# A helical minibinder against a bacterial metallo-hydrolase

The starting design was a 72-residue minibinder with three helices, set against a bacterial metallo-β-lactamase (MBL) fold hydrolase. Every structure and binding effect here was inferred by computation, and none was observed in an experiment.

The target sequence: MEQGDVLTLAGREMFVLHTPGHTPDHFCLHDPEAGVFLAGDHVLPTITPHISGLSSSEDPLLSFFYSLDRVADLKDLRIALPAHGHPFADLKGRADAIKAHHYERLERIRRISREFGRPATVAEFSRRLFRPRSWGPMAESETYAHLEHLRHAGEAEAHRDRAGMLRYQVA

The starting binder: SFSDDEVTTILIALAAADYFWERSGRASDAVADRMANNLFDYLKEEGVDDATIRKLRRQYRAFRRELRRQAQ

In silico complex, binder last:
Amino acid sequence: MEQGDVLTLAGREMFVLHTPGHTPDHFCLHDPEAGVFLAGDHVLPTITPHISGLSSSEDPLLSFFYSLDRVADLKDLRIALPAHGHPFADLKGRADAIKAHHYERLERIRRISREFGRPATVAEFSRRLFRPRSWGPMAESETYAHLEHLRHAGEAEAHRDRAGMLRYQVA
Amino acid sequence: SFSDDEVTTILIALAAADYFWERSGRASDAVADRMANNLFDYLKEEGVDDATIRKLRRQYRAFRRELRRQAQ
Repeated sequence: MEQGDVLTLAGREMFVLHTPGHTPDHFCLHDPEAGVFLAGDHVLPTITPHISGLSSSEDPLLSFFYSLDRVADLKDLRIALPAHGHPFADLKGRADAIKAHHYERLERIRRISREFGRPATVAEFSRRLFRPRSWGPMAESETYAHLEHLRHAGEAEAHRDRAGMLRYQVA
Repeated sequence: SFSDDEVTTILIALAAADYFWERSGRASDAVADRMANNLFDYLKEEGVDDATIRKLRRQYRAFRRELRRQAQ
């Protein structure tokens, strides 16, 4: 399946939307006649999908932002069906809220870097960004995705220290 | 809320999505099932009786089996 593919089953057309972010190959399906959007793991009603820094995508958070915008522009939707949580009607509102959540997280990273006043490791950022109960590989993976997003945007610099560890400082 | 025809259409779409995602080699075999189960839970919370929910679950599974059989 690719972006813009039209799938036909039982006399109905479904449209494929490529929505990378959670995974680099994520797809949503849209049935405009029924007003149904099959959101999968892209847009969730109460939680934010995990964005892995270990993705094959160069900047998965940027890809996710574009994918959120792509589905927010769909018209005449009656219901979105998520892979987690209950169906929800306000696809645009939820997509915008998820994006705003990530922008807030990026702002927290900028502040944390200023408080460090020096280059810091992904683990150091992760421990400031997440609560202790969430510390671990998943939190570090997502922290890395956000730091790389800032680096690709020209807002952060990265280097390896003498031990080979990546360190970031946000300008 | 959904009419009976709308729910049937959604179940066919979910069964088709399950087939296409499995054939793509990308999706887990559980994504469409999770969306279907979320829909059934929602319908139950909206007041759809248990007998109707069981019928809809059977219809979903039947659509999945028939699509896979036809594809062989």

Helix 1 lay across the target's strands, with its Ile10 and Leu14 on target Leu81, Phe20 on target Leu7 and Met14, and Trp21 on target Leu29. Helix 2 followed the target's loops, where its Arg34 paired with target Asp41 and its Asn38 hydrogen-bonded to the backbone. Helix 3 touched target Leu9 through Leu67.

Each design added mutations to the best binder so far, which we will call the parent.

## The rim and the two main helices

With Phe2His + Tyr42Ile introduced, the predicted affinity fell. Binder Phe2 had rested on target Ile79, and binder Tyr42 on target His86 and Pro87. Histidine is more polar than phenylalanine and isoleucine has no flat ring, so either could have cost packing, but the variant had no reliable pose to inspect.

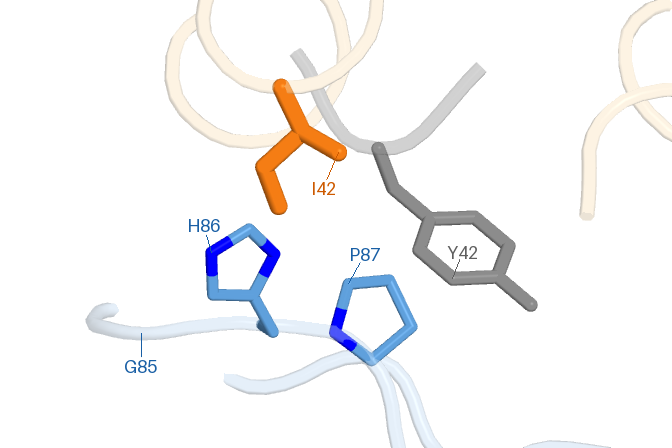
Tyr42Ile beside target Gly85, His86 and Pro87, with the old side chain in gray, the new one in orange and target residues in blue. Only one of the repeated predictions is pictured each time, with dashes for its possible hydrogen bonds; only those that persist from model to model count as bonds in the text.

The thing to know about Trp21Met + Arg26Tyr is that it weakened the modelled interaction. Binder Met21 lay on target Phe27, whereas the tryptophan had reached Leu29. Binder Arg26 had packed against target Asp25 and Phe27, but the tyrosine only grazed Asp25. Losing either the large ring or the positive charge near an aspartate may have mattered.

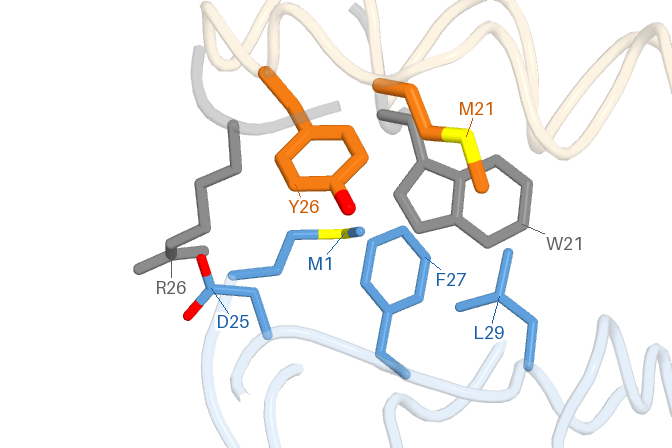
Trp21Met + Arg26Tyr near target Met1, Asp25, Phe27 and Leu29, with the old binder laid onto the new pose.

All told, the Glu6Lys + Leu14Phe variant was predicted to bind much more weakly. Lysine put a positive charge where binder Glu6 had formed a salt bridge with target Arg78, and phenylalanine added bulk where binder Leu14 had met target Leu81. With no dependable pose, repulsion and crowding both remained possible explanations.

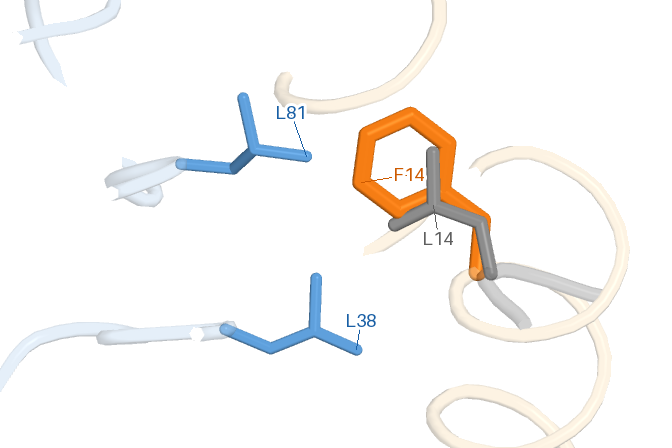
Leu14Phe beside target Leu38 and Leu81.

It seemed that Asn38Gln was highly unfavorable to predicted binding. Binder Asn38 had hydrogen-bonded to the backbone of target Pro82 and Ala83, and the variant could not be placed with confidence. Glutamine carries the same amide one carbon farther out, so the reach of the side chain probably mattered.

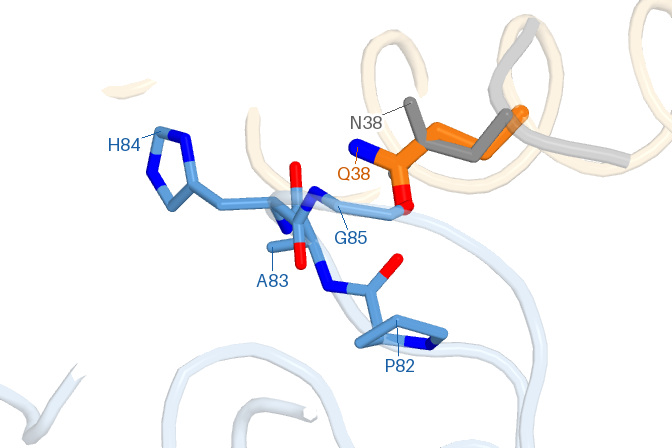
Asn38Gln beside target Pro82, Ala83, His84 and Gly85.

## Around target Phe27 and Pro87

With Trp21Tyr introduced, the computed affinity rose. Binder Tyr21 kept the contact with target Leu29, packed on target Phe27 and hydrogen-bonded to that residue's backbone. Binder Ser24 also came against Phe27. A ring tipped with a hydroxyl apparently suited this greasy patch with an available backbone group, and the design became the parent.

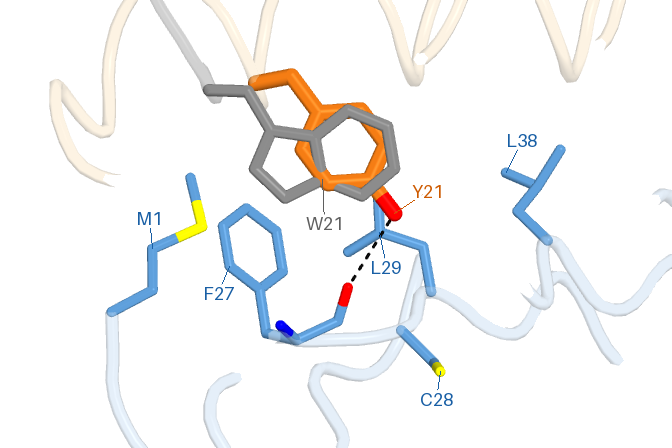
Trp21Tyr among target Met1, Phe27, Cys28, Leu29 and Leu38.

The thing to know about Tyr21Gln is that it greatly weakened the predicted interaction, leaving no trustworthy pose. Glutamine can form hydrogen bonds, but it lacks the ring that had lain on target Phe27 and Leu29. Polarity alone did not appear to be enough.

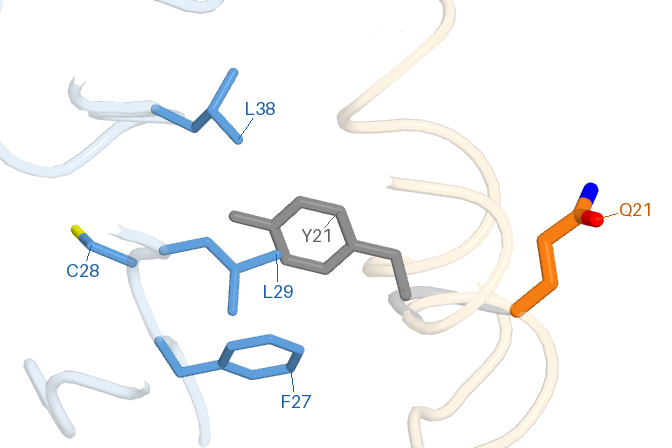
Tyr21Gln near target Phe27, Cys28, Leu29 and Leu38, with the variant laid onto the earlier pose.

All told, the Phe20Leu + Arg34Tyr variant bound more weakly in the prediction. Binder Leu20 kept target Met1 and Leu7 and reached Leu29, but let go of Leu9 and Met14. Binder Tyr34 packed on target Ala83 and His84, without the arginine's salt bridge to target Asp41. A new salt bridge between binder Arg26 and target Asp25 apparently did not make up for the losses.

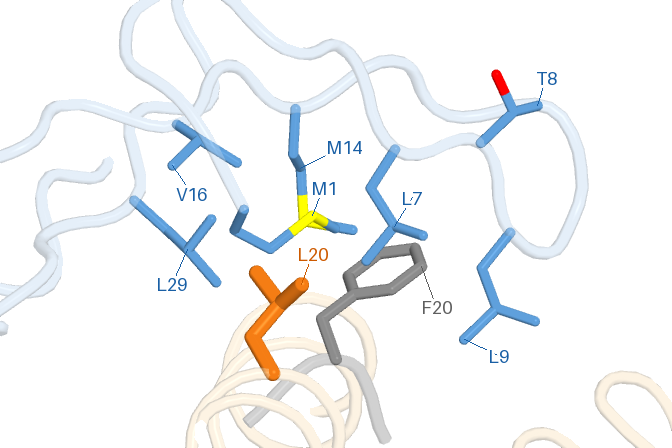
Phe20Leu among target Met1, Leu7, Thr8, Leu9, Met14, Val16 and Leu29.

It seemed that Tyr21Lys + Glu45Val was very unfavorable to modelled binding. Lysine replaced the ring on target Phe27 and Leu29 with a flexible, charged chain, and valine could not make binder Glu45's hydrogen bond to target His86. No convincing pose emerged, and either change could have been responsible.

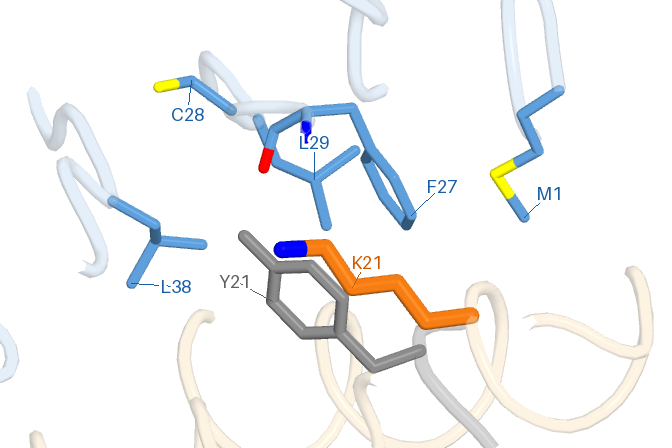
Tyr21Lys near target Met1, Phe27, Cys28, Leu29 and Leu38, with the variant laid onto the earlier pose.

With Tyr21Phe introduced, the expected affinity dropped. The ring still packed on target Phe27, but the backbone hydrogen bond and the contact with target Leu29 were gone. Since only the hydroxyl had been removed, it probably helped to seat the ring.

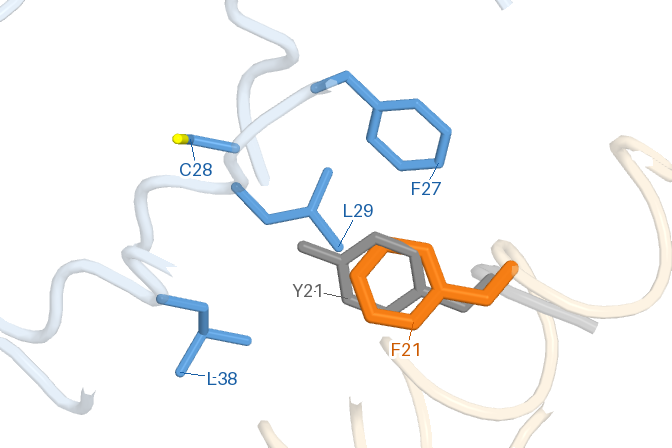
Tyr21Phe beside target Phe27, Cys28, Leu29 and Leu38.

The thing to know about Leu39Lys is that it sharply weakened the computed interaction. Binder Leu39 had only brushed target Pro87, so that contact hardly explained the result, and the variant's pose was uncertain. A long, charged side chain may have been difficult to accommodate there.

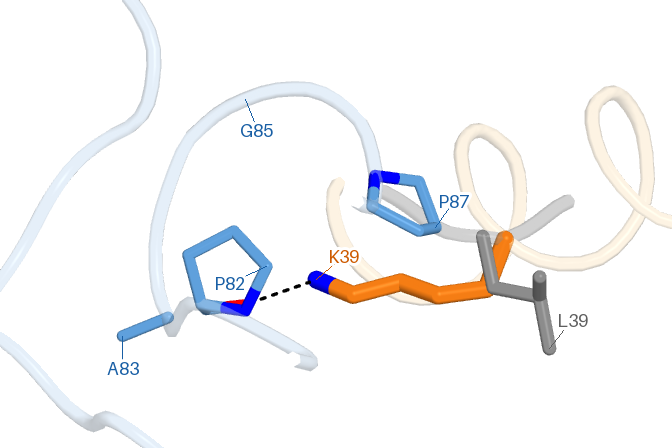
Leu39Lys near target Pro82, Ala83, Gly85 and Pro87.

## The strand surface and its neighboring loops

All told, the Ala13Met variant was predicted to bind more strongly. Binder Ala13 had touched only target Val36, whereas methionine also reached target Met14, Leu29, His30, Asp31 and Leu38. Its flexible, nonpolar chain seemed to fill space that alanine had left empty. Some neighboring contacts rearranged, and this design became the parent.

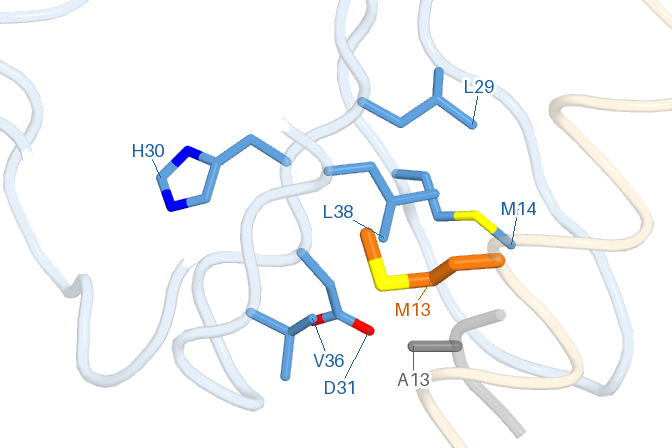
Ala13Met among target Met14, Leu29, His30, Asp31, Val36 and Leu38.

It seemed that Tyr21Phe, placed in this new parent, was unfavorable to predicted binding. The hydrogen bond to the backbone of target Phe27 disappeared, and the ring now made only glancing contact with that residue. The hydroxyl appeared to matter with Met13 present too.

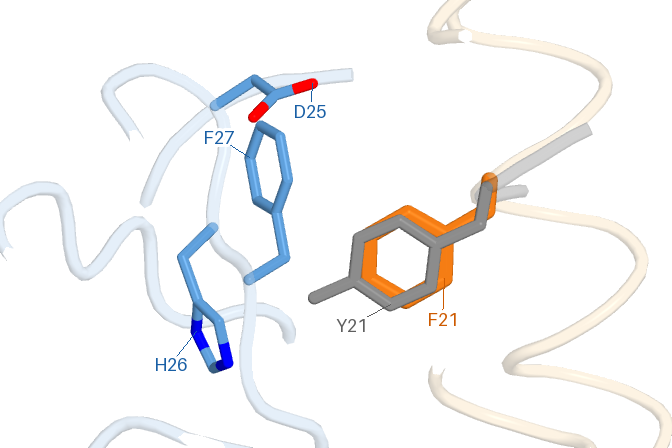
Tyr21Phe beside target Asp25, His26 and Phe27.

With Tyr21Trp introduced, the modelled affinity fell steeply. Tryptophan packed on target Phe27 without bonding to its backbone, and binder Phe20 lost its own contact with Phe27. The larger ring may have disturbed its neighbor while placing its donor poorly.

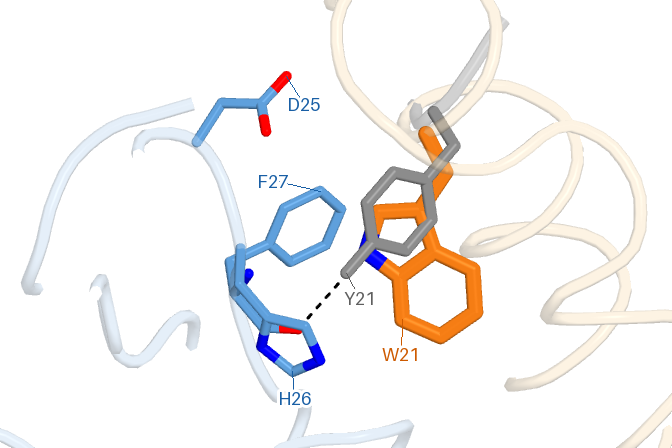
Tyr21Trp beside target Asp25, His26 and Phe27.

## The binder's loop and the start of helix 2

The thing to know about Ala32Leu is that it greatly weakened the expected interaction. Neither side chain at this helix 2 position touched the target consistently, yet the pose shifted. Binder Leu14 left target Leu81, and binder Tyr42 and Glu45 left target His86. The added bulk may have altered how the helices sat together.

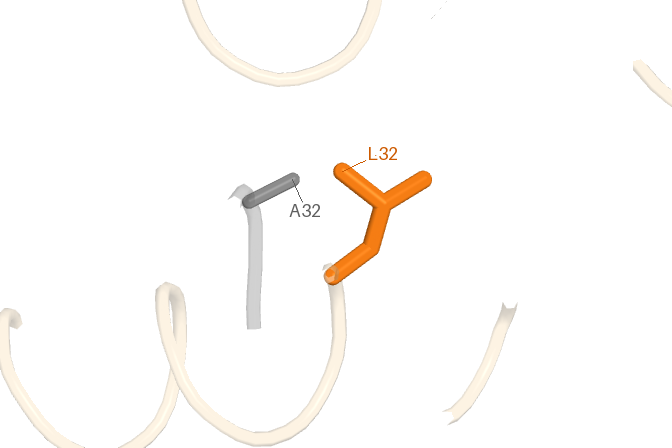
Ala32Leu, with the old binder laid onto the new pose and no target residue close enough to be drawn.

All told, the Ala27Leu variant bound far more weakly in the model. This loop position also made no lasting target contact before or after. Even so, binder Leu14 lost target Leu38, binder Arg34 lost its packing on target Ala83, and binder Glu45 lost its hydrogen bond to target His86. The effect was presumably indirect, through the loop's shape.

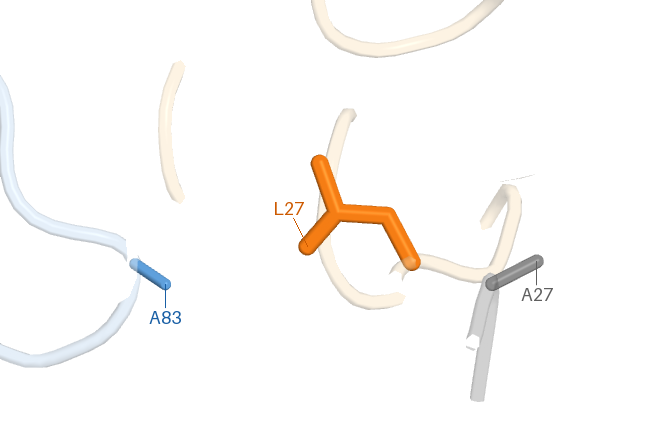
Ala27Leu near target Ala83, with the old binder laid onto the new pose.

## Along helix 1 and its flanks

It seemed that Ile12Ala + Leu39Thr was favorable to predicted binding, and the pair was carried forward. Binder position 12 kept target Leu9 and exchanged Ala10 for Met14, while position 39 moved from target Leu81 to Pro87. Binder Ser1 and Phe2 also engaged target Arg78, and binder Asp5 met target Arg12. Smaller side chains may have let the helices settle better, though neither mutation could be credited alone.

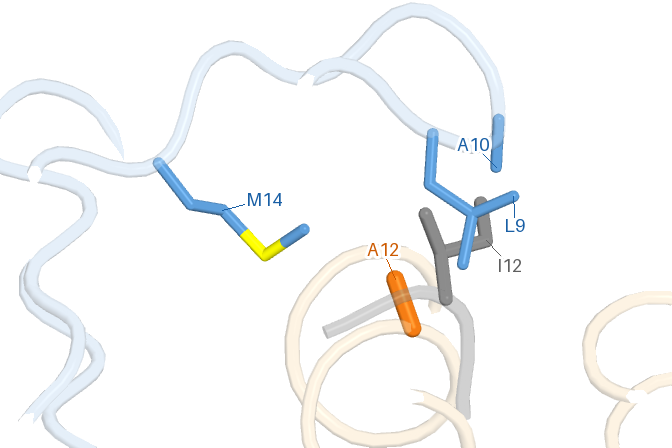
Ile12Ala beside target Leu9, Ala10 and Met14.

With Tyr21Ile introduced, the computed affinity declined. In this parent, binder Tyr21 had packed on target Phe27, Leu38 and Gly40 and still bonded to the Phe27 backbone. Isoleucine retained only Gly40, which suggested that a short hydrophobic side chain could not span the site.

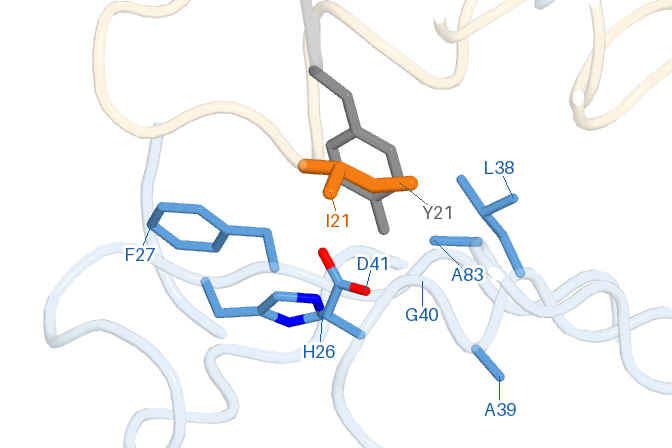
Tyr21Ile among target His26, Phe27, Leu38, Ala39, Gly40, Asp41 and Ala83.

The thing to know about Glu6Gln + Arg61Ala is that it strengthened the predicted interaction, so both mutations were kept. Binder Gln6 gave up the salt bridge to target Arg78 and hydrogen-bonded to the backbone of target Ala34, something an amide donor can do and a carboxylate cannot. Position 61, in helix 3, had no steady target contact either way. The new bond was a plausible contributor, but the two mutations were never separated.

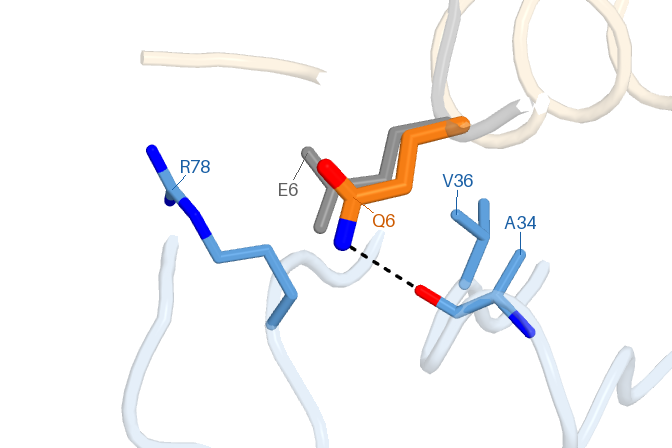
Glu6Gln beside target Ala34, Val36 and Arg78.

## What this target wants from a binder

That design was the best overall, carrying Glu6Gln + Ile12Ala + Ala13Met + Trp21Tyr + Leu39Thr + Arg61Ala. It had a confidently modelled interface and was predicted to bind far better than the start.

The final binder: SFSDDQVTTILAMLAAADYFYERSGRASDAVADRMANNTFDYLKEEGVDDATIRKLRRQYAAFRRELRRQAQ

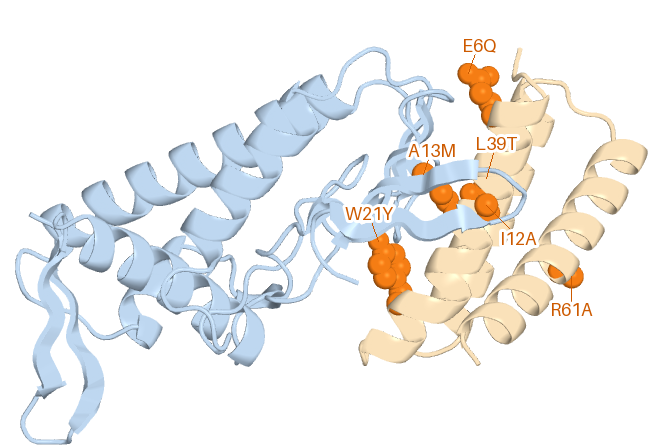
The whole final complex, with the target in pale blue, the binder in pale orange and the side chains that differ from the start as orange spheres.

The predictions favored a hydrophobic helix 1 face on the target's strands. The clearest preferences were methionine at binder position 13, reaching among target Met14, Leu29, Val36 and Leu38, and tyrosine at 21, combining ring packing with a hydrogen bond to the backbone of target Phe27. Binder Ile10, Leu14 and Phe20 completed that face.

Around it, the predictions favored short asparagine at binder position 38, which in the final model bonded to the backbone of target Gly85. Gln6, Ala12 and Thr39 were supported only as members of pairs. Binder Phe2 and Tyr42 provided aromatic packing near target Ile79, while binder Asp5 and Arg26 formed salt bridges with target Arg12 and Asp41, respectively.

The predictions argued against replacing binder Tyr21, lengthening Asn38 or putting lysine at 39. They also disfavored leucine in place of the small alanines at 27 and 32, even though neither position held a steady contact with the target.